User: The target is thermonuclease: MVKLYNYKAKVTKVIDGDTIDCDIDLGFNVHIFERFRLDGIDTPELTGADKEKGKEAKNIVTKELLNKEIAIETDKPLKTDKYGRWVATVYLDGVNYNETLLERGLAKKYGS
The starting nanobody is: EVQLVESGGGLVQAGGSLRLSCVASGIISDDTWMAWYRQPPGNERDWVATIYQKSTYYADSVKGRFTVSRDNAKNTLYLQMNSLEPEDTATYYCWDIDRRIWGQGTLVTVSS

Predicted starting complex, target first:
């Protein structure tokens, strides 16, 4: 059985629609600060032909997540994507936010 | 309890247009994430378009041809489909994303 890691965190910055900076509560007054990519999804880029949709995705994620308390779920020991970036599933109020972005069409599936 | 009923489907020749309607039995508002999905015969449901407040989002395959809109006074969501292609043949569903409520669907058949 794969054991997942779950952390309480506060979103301190939204880099783009699928990338956030977090203050992660490890308990015992220990906090770390890490950047996570939302696992399994890809939002439009902030540059190039799709930049307006990228800005819209960033704006929505900022409005919904910035300065909010979330739960971060990572696979096994902390997982990175193929570029070495940390990946996570984000839960806002118990709801899988990665899936919410897919369902709204703000993101596409990534890594398939 | 909200129910969604789609209408406006039918048989149309390639290059033609159709306007789909989705009437909600309850109130829909600018704060409601509403979407159109479609299910081609024998396939999974695919995202088509989403509307939230004044923002609209489209799958690449329909961008420039389809327009999603809503009339809150009539509790109705619309999908204007222009320049229809045989690949647009599907059952079209309206979806209230946050309430997880699907309509019954309306069949669109595009002949070549």
């Amino acid at each position: 059985m794969v054991k997942l890691y779950n952390y309480k965190a506060k979103v301190t910055k939204v880099i783009d629609g699928d990338t956030i900076d977090c203050d992660i509560d490890l308990g015992f007054n220990v906090h770390i600060f890490e950047r996570f990519r939302l696992d399994g999804i890809d939002t439009p880029e902030l540059t190039g032909a799709d930049k307006e949709k990228g800005k819209e995705a960033k704006n929505i994620v900022t409005k919904e997540l910035l300065n909010k308390e979330i739960a971060i779920e990572t696979d096994k020991p902390l997982k990175t994507d193929k570029y070495g970036r940390w990946v996570a599933t984000v839960y806002l109020d118990g709801v899988n936010y990665n899936e919410t972005l897919l369902e709204r069409g703000l993101a596409k599936k990534y890594g398939s | 309890e909200v129910q969604l009923v789609e209408s406006g489907g039918g048989l149309v020749q390639a290059g033609g247009s159709l306007r789909l309607s989705c009437v909600a039995s309850g109130i829909i508002s600018d704060d409601t994430w509403m979407a159109w999905y479609r299910q081609p015969p024998g396939n999974e449901r695919d995202w088509v378009a989403t509307i939230y407040q004044k923002s609209t989002y489209y799958a690449d395959s329909v961008k420039g041809r389809f327009t999603v809109s809503r009339d809150n006074a009539k509790n109705t969501l619309y999908l204007q489909m222009n320049s229809l292609e045989p690949e647009d043949t599907a059952t079209y569903y309206c979806w209230d994303i946050d309430r997880r409520i699907w309509g019954q669907g309306t069949l669109v058949t595009v002949s070549s």
How does it sit on the target?

Advisor: All structures and outcomes here are model predictions rather than experimental findings. Numbering runs sequentially along each chain, not by an antibody scheme.

The binder covers two helical stretches and adjoining loop residues. Its W33, Y52 and Y57 lie across target E56, I60, R104 and L106, while its CDR3 meets E103 and R104. Binder Y37 and T50 hydrogen-bond to the target backbone, framework W47 rests on R104 and G105, and framework D60 pairs with target K108.

User: In CDR2, Y57 rests against target E56 and L106. What does Y57->G do?

Advisor: Computed binding goes down sharply, and no reliable pose emerges. Glycine probably leaves a gap where the ring lay.

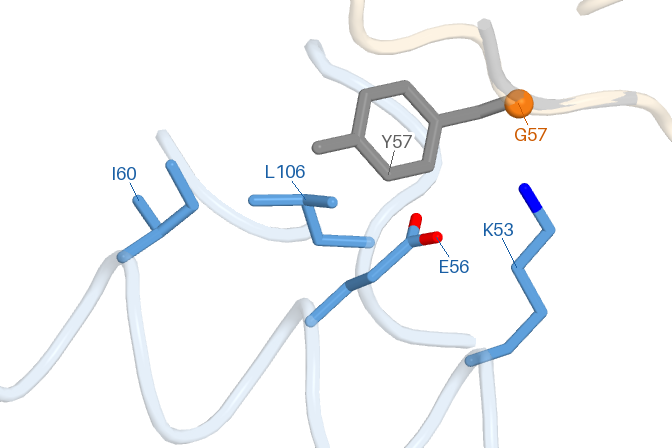
Y57->G laid onto the earlier pose, with the old side chain gray, the new residue orange, and target K53, E56, I60 and L106 blue. Only one of the repeated predictions is pictured each time, with dashes for its possible hydrogen bonds; the text counts only contacts that most of the models share.

User: CDR1's W33 contacts target I60, R104 and L106, and CDR3's R100 forms a salt bridge with target E103. What about W33->F/R100->T?

Advisor: The pair is predicted to be very harmful. The binder cannot be placed confidently; the smaller ring, the lost charge or both could be responsible.

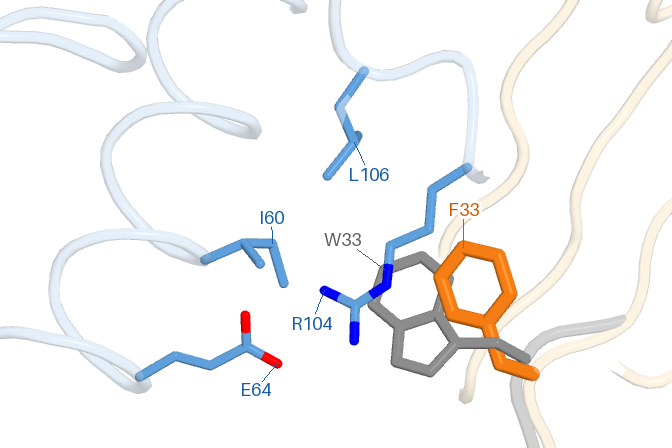
W33->F on the earlier pose, with target I60, E64, R104 and L106.

User: And W33->Y alone, at that same patch?

Advisor: Computed binding falls steeply, leaving the pose uncertain. In this design, tyrosine may cover too little of the surface that tryptophan spans.

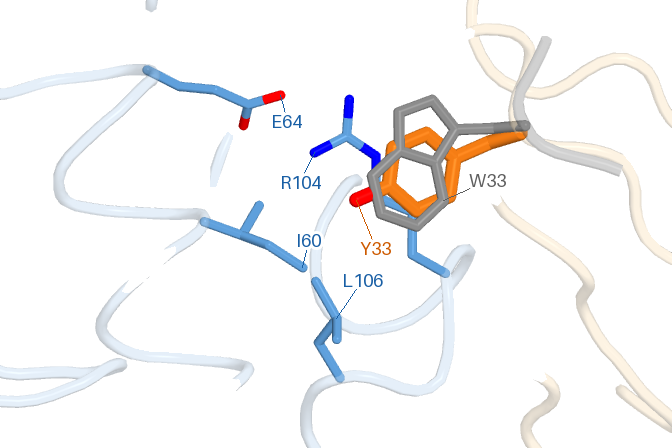
W33->Y beside target I60, E64, R104 and L106.

User: CDR2's Y52 leans on target I60, while CDR3's D98 only grazes target R104. How does Y52->T/D98->G fare?

Advisor: It is predicted to be strongly harmful, with no dependable pose. Threonine may fall short of I60, and glycine may loosen CDR3.

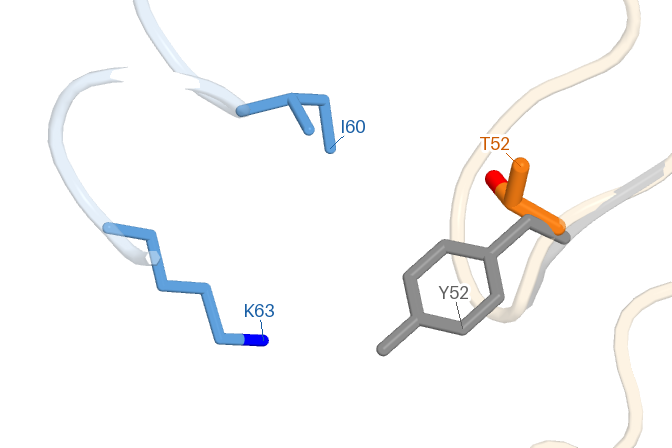
Y52->T on the earlier pose, with target I60 and K63.

User: What about Y57->W/W95->I? Y57 touches target E56 and L106, and CDR3's W95 touches target E103.

Advisor: Computed binding goes up, making this the running best. W57 lies against target K53 and L106 and hydrogen-bonds to E56, while I95 makes no lasting contact. The larger ring plausibly suits this partly nonpolar patch, though neither replacement can be credited alone.

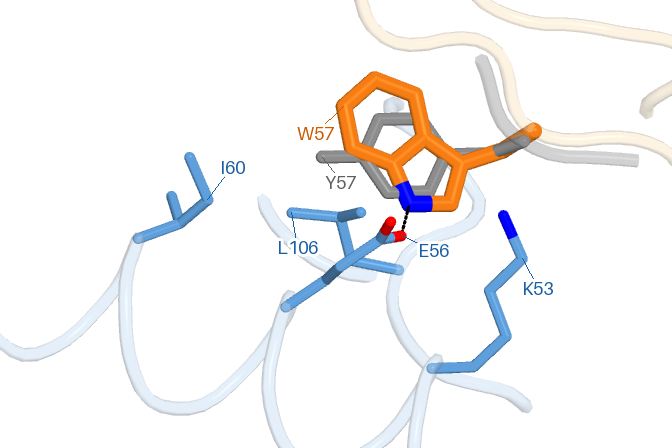
Y57->W among target K53, E56, I60 and L106.

User: CDR2's T50 rests on target R104 and hydrogen-bonds to its backbone; binder D98 now forms a salt bridge with that arginine. What follows from T50->G/D98->Q?

Advisor: A large drop in computed binding follows, and placement becomes unreliable. Removing both a hydroxyl and a negative charge probably weakens the hold on R104.

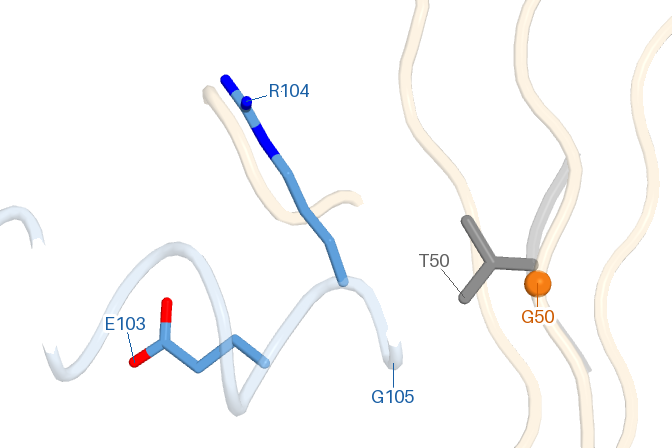
T50->G near target E103, R104 and G105.

User: Binder W57 meets target K53, E56 and L106. What does W57->R do?

Advisor: It is predicted to be very harmful, and no convincing pose remains. Arginine could pair with E56, but it brings positive charge near K53 and lacks the aromatic face this site seems to prefer.

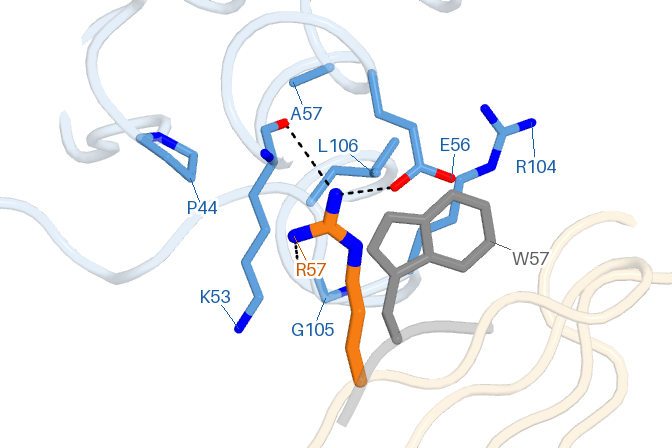
W57->R with target residues including P44, K53, E56, A57 and L106.

User: CDR2's T56 hydrogen-bonds through its backbone to target K53. What about T56->L?

Advisor: This is predicted to be helpful and becomes the running best. The backbone bond persists, and binder S55 gains a hydrogen bond to target E56. W57 trades its own bond to E56 for packing against target E56 and P44. Leucine may therefore act indirectly, by resettling the loop.

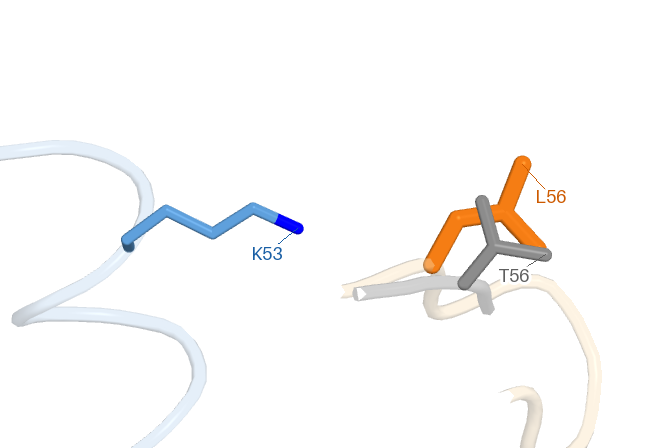
T56->L beside target K53.

User: And L56->D, at the residue making that backbone bond?

Advisor: Computed binding goes far down. The bond survives, but binder W57 loses touch with target P44 and A57. Aspartate might seem a natural partner for K53, yet it apparently shifts the neighboring ring.

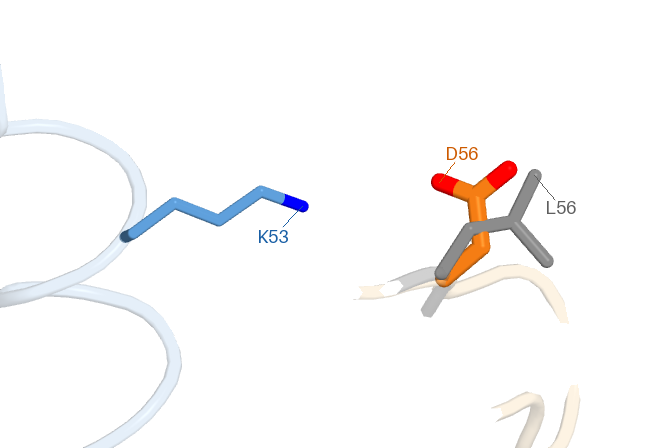
L56->D beside target K53.

User: W33 covers target I60, R104 and L106, and CDR3's I97 contacts target E103 and R104. How does W33->Y/I97->V compare?

Advisor: It is predicted to be harmless, with no real gain, so the running best stays. Y33 keeps R104 and L106 but loses I60, and V97 keeps both partners. Tyrosine's cost seems to depend on context: the altered CDR2, I95 or the accompanying valine may cushion it.

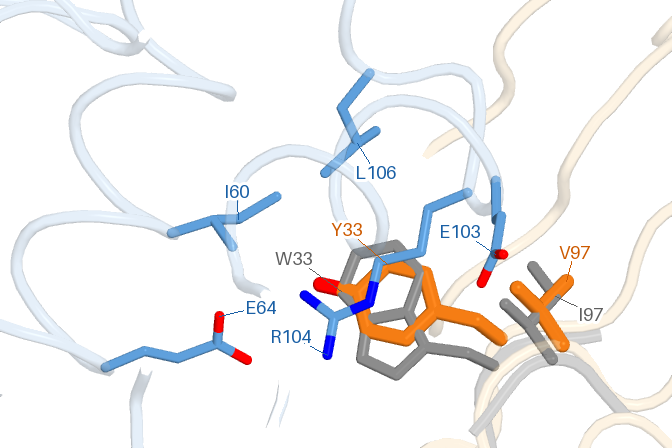
W33->Y/I97->V with target I60, E64, E103, R104 and L106.

User: CDR2's S55 hydrogen-bonds to target E56. What happens with S55->V?

Advisor: Computed binding drops heavily. Valine only brushes E56, binder L56 loses its backbone bond, and binder K63 comes near the likewise positive target K53. The serine hydroxyl probably helps hold the loop in position.

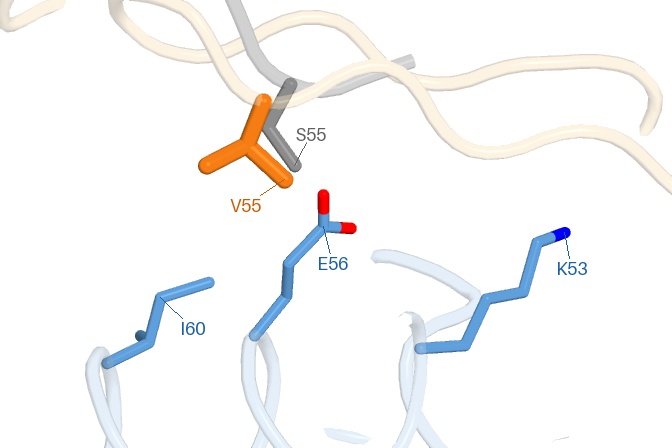
S55->V near target K53, E56 and I60.

User: What about W33->L/T50->E? W33 spans target I60, R104 and L106, and T50 bonds to R104's backbone.

Advisor: Together they are predicted to be severely harmful, with no trustworthy pose. Leucine offers less surface, and glutamate may fit poorly against the target backbone.

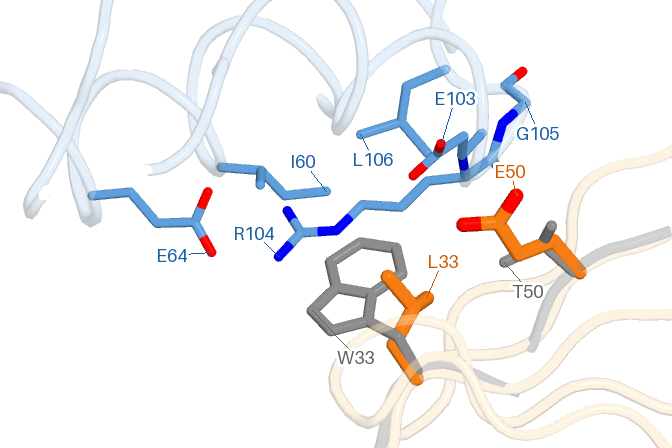
W33->L/T50->E on the earlier pose, with target I60, E64, E103, R104, G105 and L106.

User: CDR1's T32 has no consistent target contact. What does T32->I do?

Advisor: Computed binding goes down. Isoleucine makes no regular contact either, so the contacts do not explain the loss.

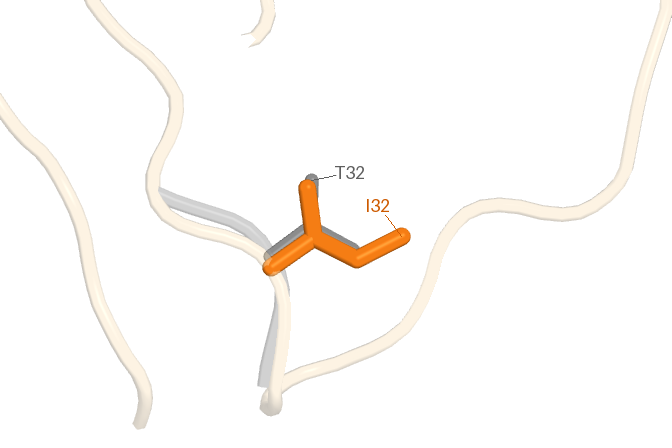
T32->I, with no target residue close enough to draw.

User: And W33->Y/S55->R, where W33 touches target I60, R104 and L106, and S55 bonds to target E56?

Advisor: The predicted harm is large, and the pose is unresolved. Since Y33 is tolerated alongside V97, bulky arginine at 55 is a reasonable suspect, but this design does not isolate it.

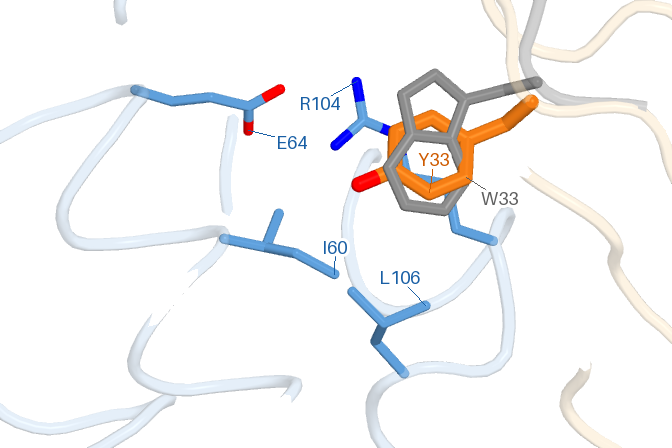
W33->Y on the earlier pose, with target I60, E64, R104 and L106.

User: L56's backbone bonds to target K53, and I97 lies against target E103 and R104. How does L56->G/I97->R fare?

Advisor: Computed binding plunges, without a credible pose. Glycine may make CDR2 too flexible, while arginine may crowd or repel R104.

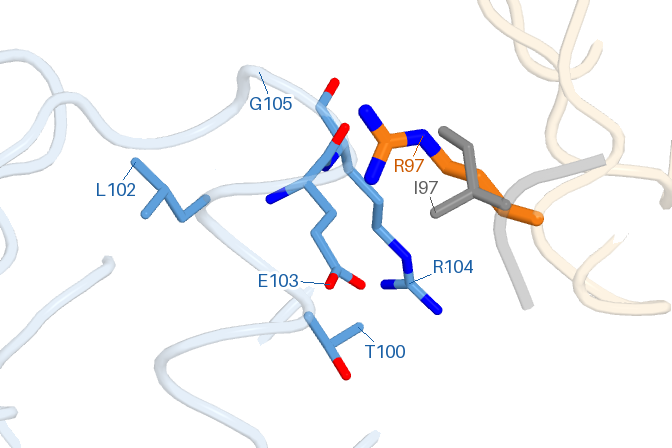
I97->R on the earlier pose, with target T100, L102, E103, R104 and G105.

User: What about T50->L/L56->M, given T50's bond to target R104 and L56's to target K53?

Advisor: This is predicted to be highly harmful, and the binder's placement is unclear. Leucine cannot supply threonine's hydroxyl, a likely cause, although methionine may contribute.

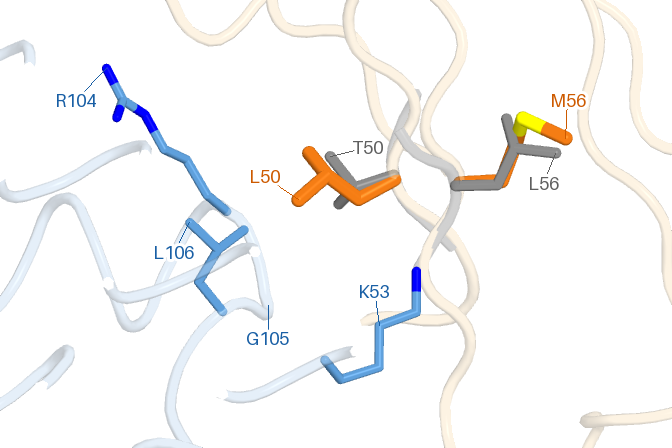
T50->L/L56->M on the earlier pose, with target K53, R104, G105 and L106.

User: Which design comes out best overall?

Advisor: The one carrying T56->L/Y57->W/W95->I: EVQLVESGGGLVQAGGSLRLSCVASGIISDDTWMAWYRQPPGNERDWVATIYQKSLWYADSVKGRFTVSRDNAKNTLYLQMNSLEPEDTATYYCIDIDRRIWGQGTLVTVSS

Its computed binding is far above the start's, and its predicted interface is moderately confident.

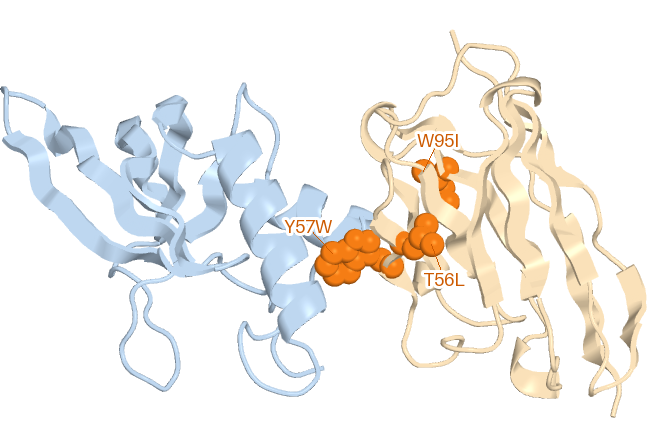
The final complex, with the target pale blue, the binder pale orange, and side chains differing from the start as orange spheres.

User: What does this target want from a binder?

Advisor: The predictions favor two broad aromatic side chains: binder W57 against target P44, K53, E56, A57 and L106, and binder W33 across target I60, R104 and L106. Tyrosine at 33 is tolerated in only one setting. In CDR2 they favor small hydroxyl residues, T50 for target R104's backbone and S55 for target E56, with leucine at 56 apparently positioning the loop.

Around these, the favored design keeps complementary charges: binder D60, D98 and R100 face target K108, R104 and E103, respectively. It also keeps a branched nonpolar residue at 97 and the framework contacts of Y37 and W47, though none of these positions is probed alone.

The predictions argue against glycine or arginine at binder position 57, aspartate at 56, valine at 55 and isoleucine at 32. Less directly, paired replacements caution against giving up T50, Y52 or the CDR3 salt bridges, and against arginine at 55 or 97.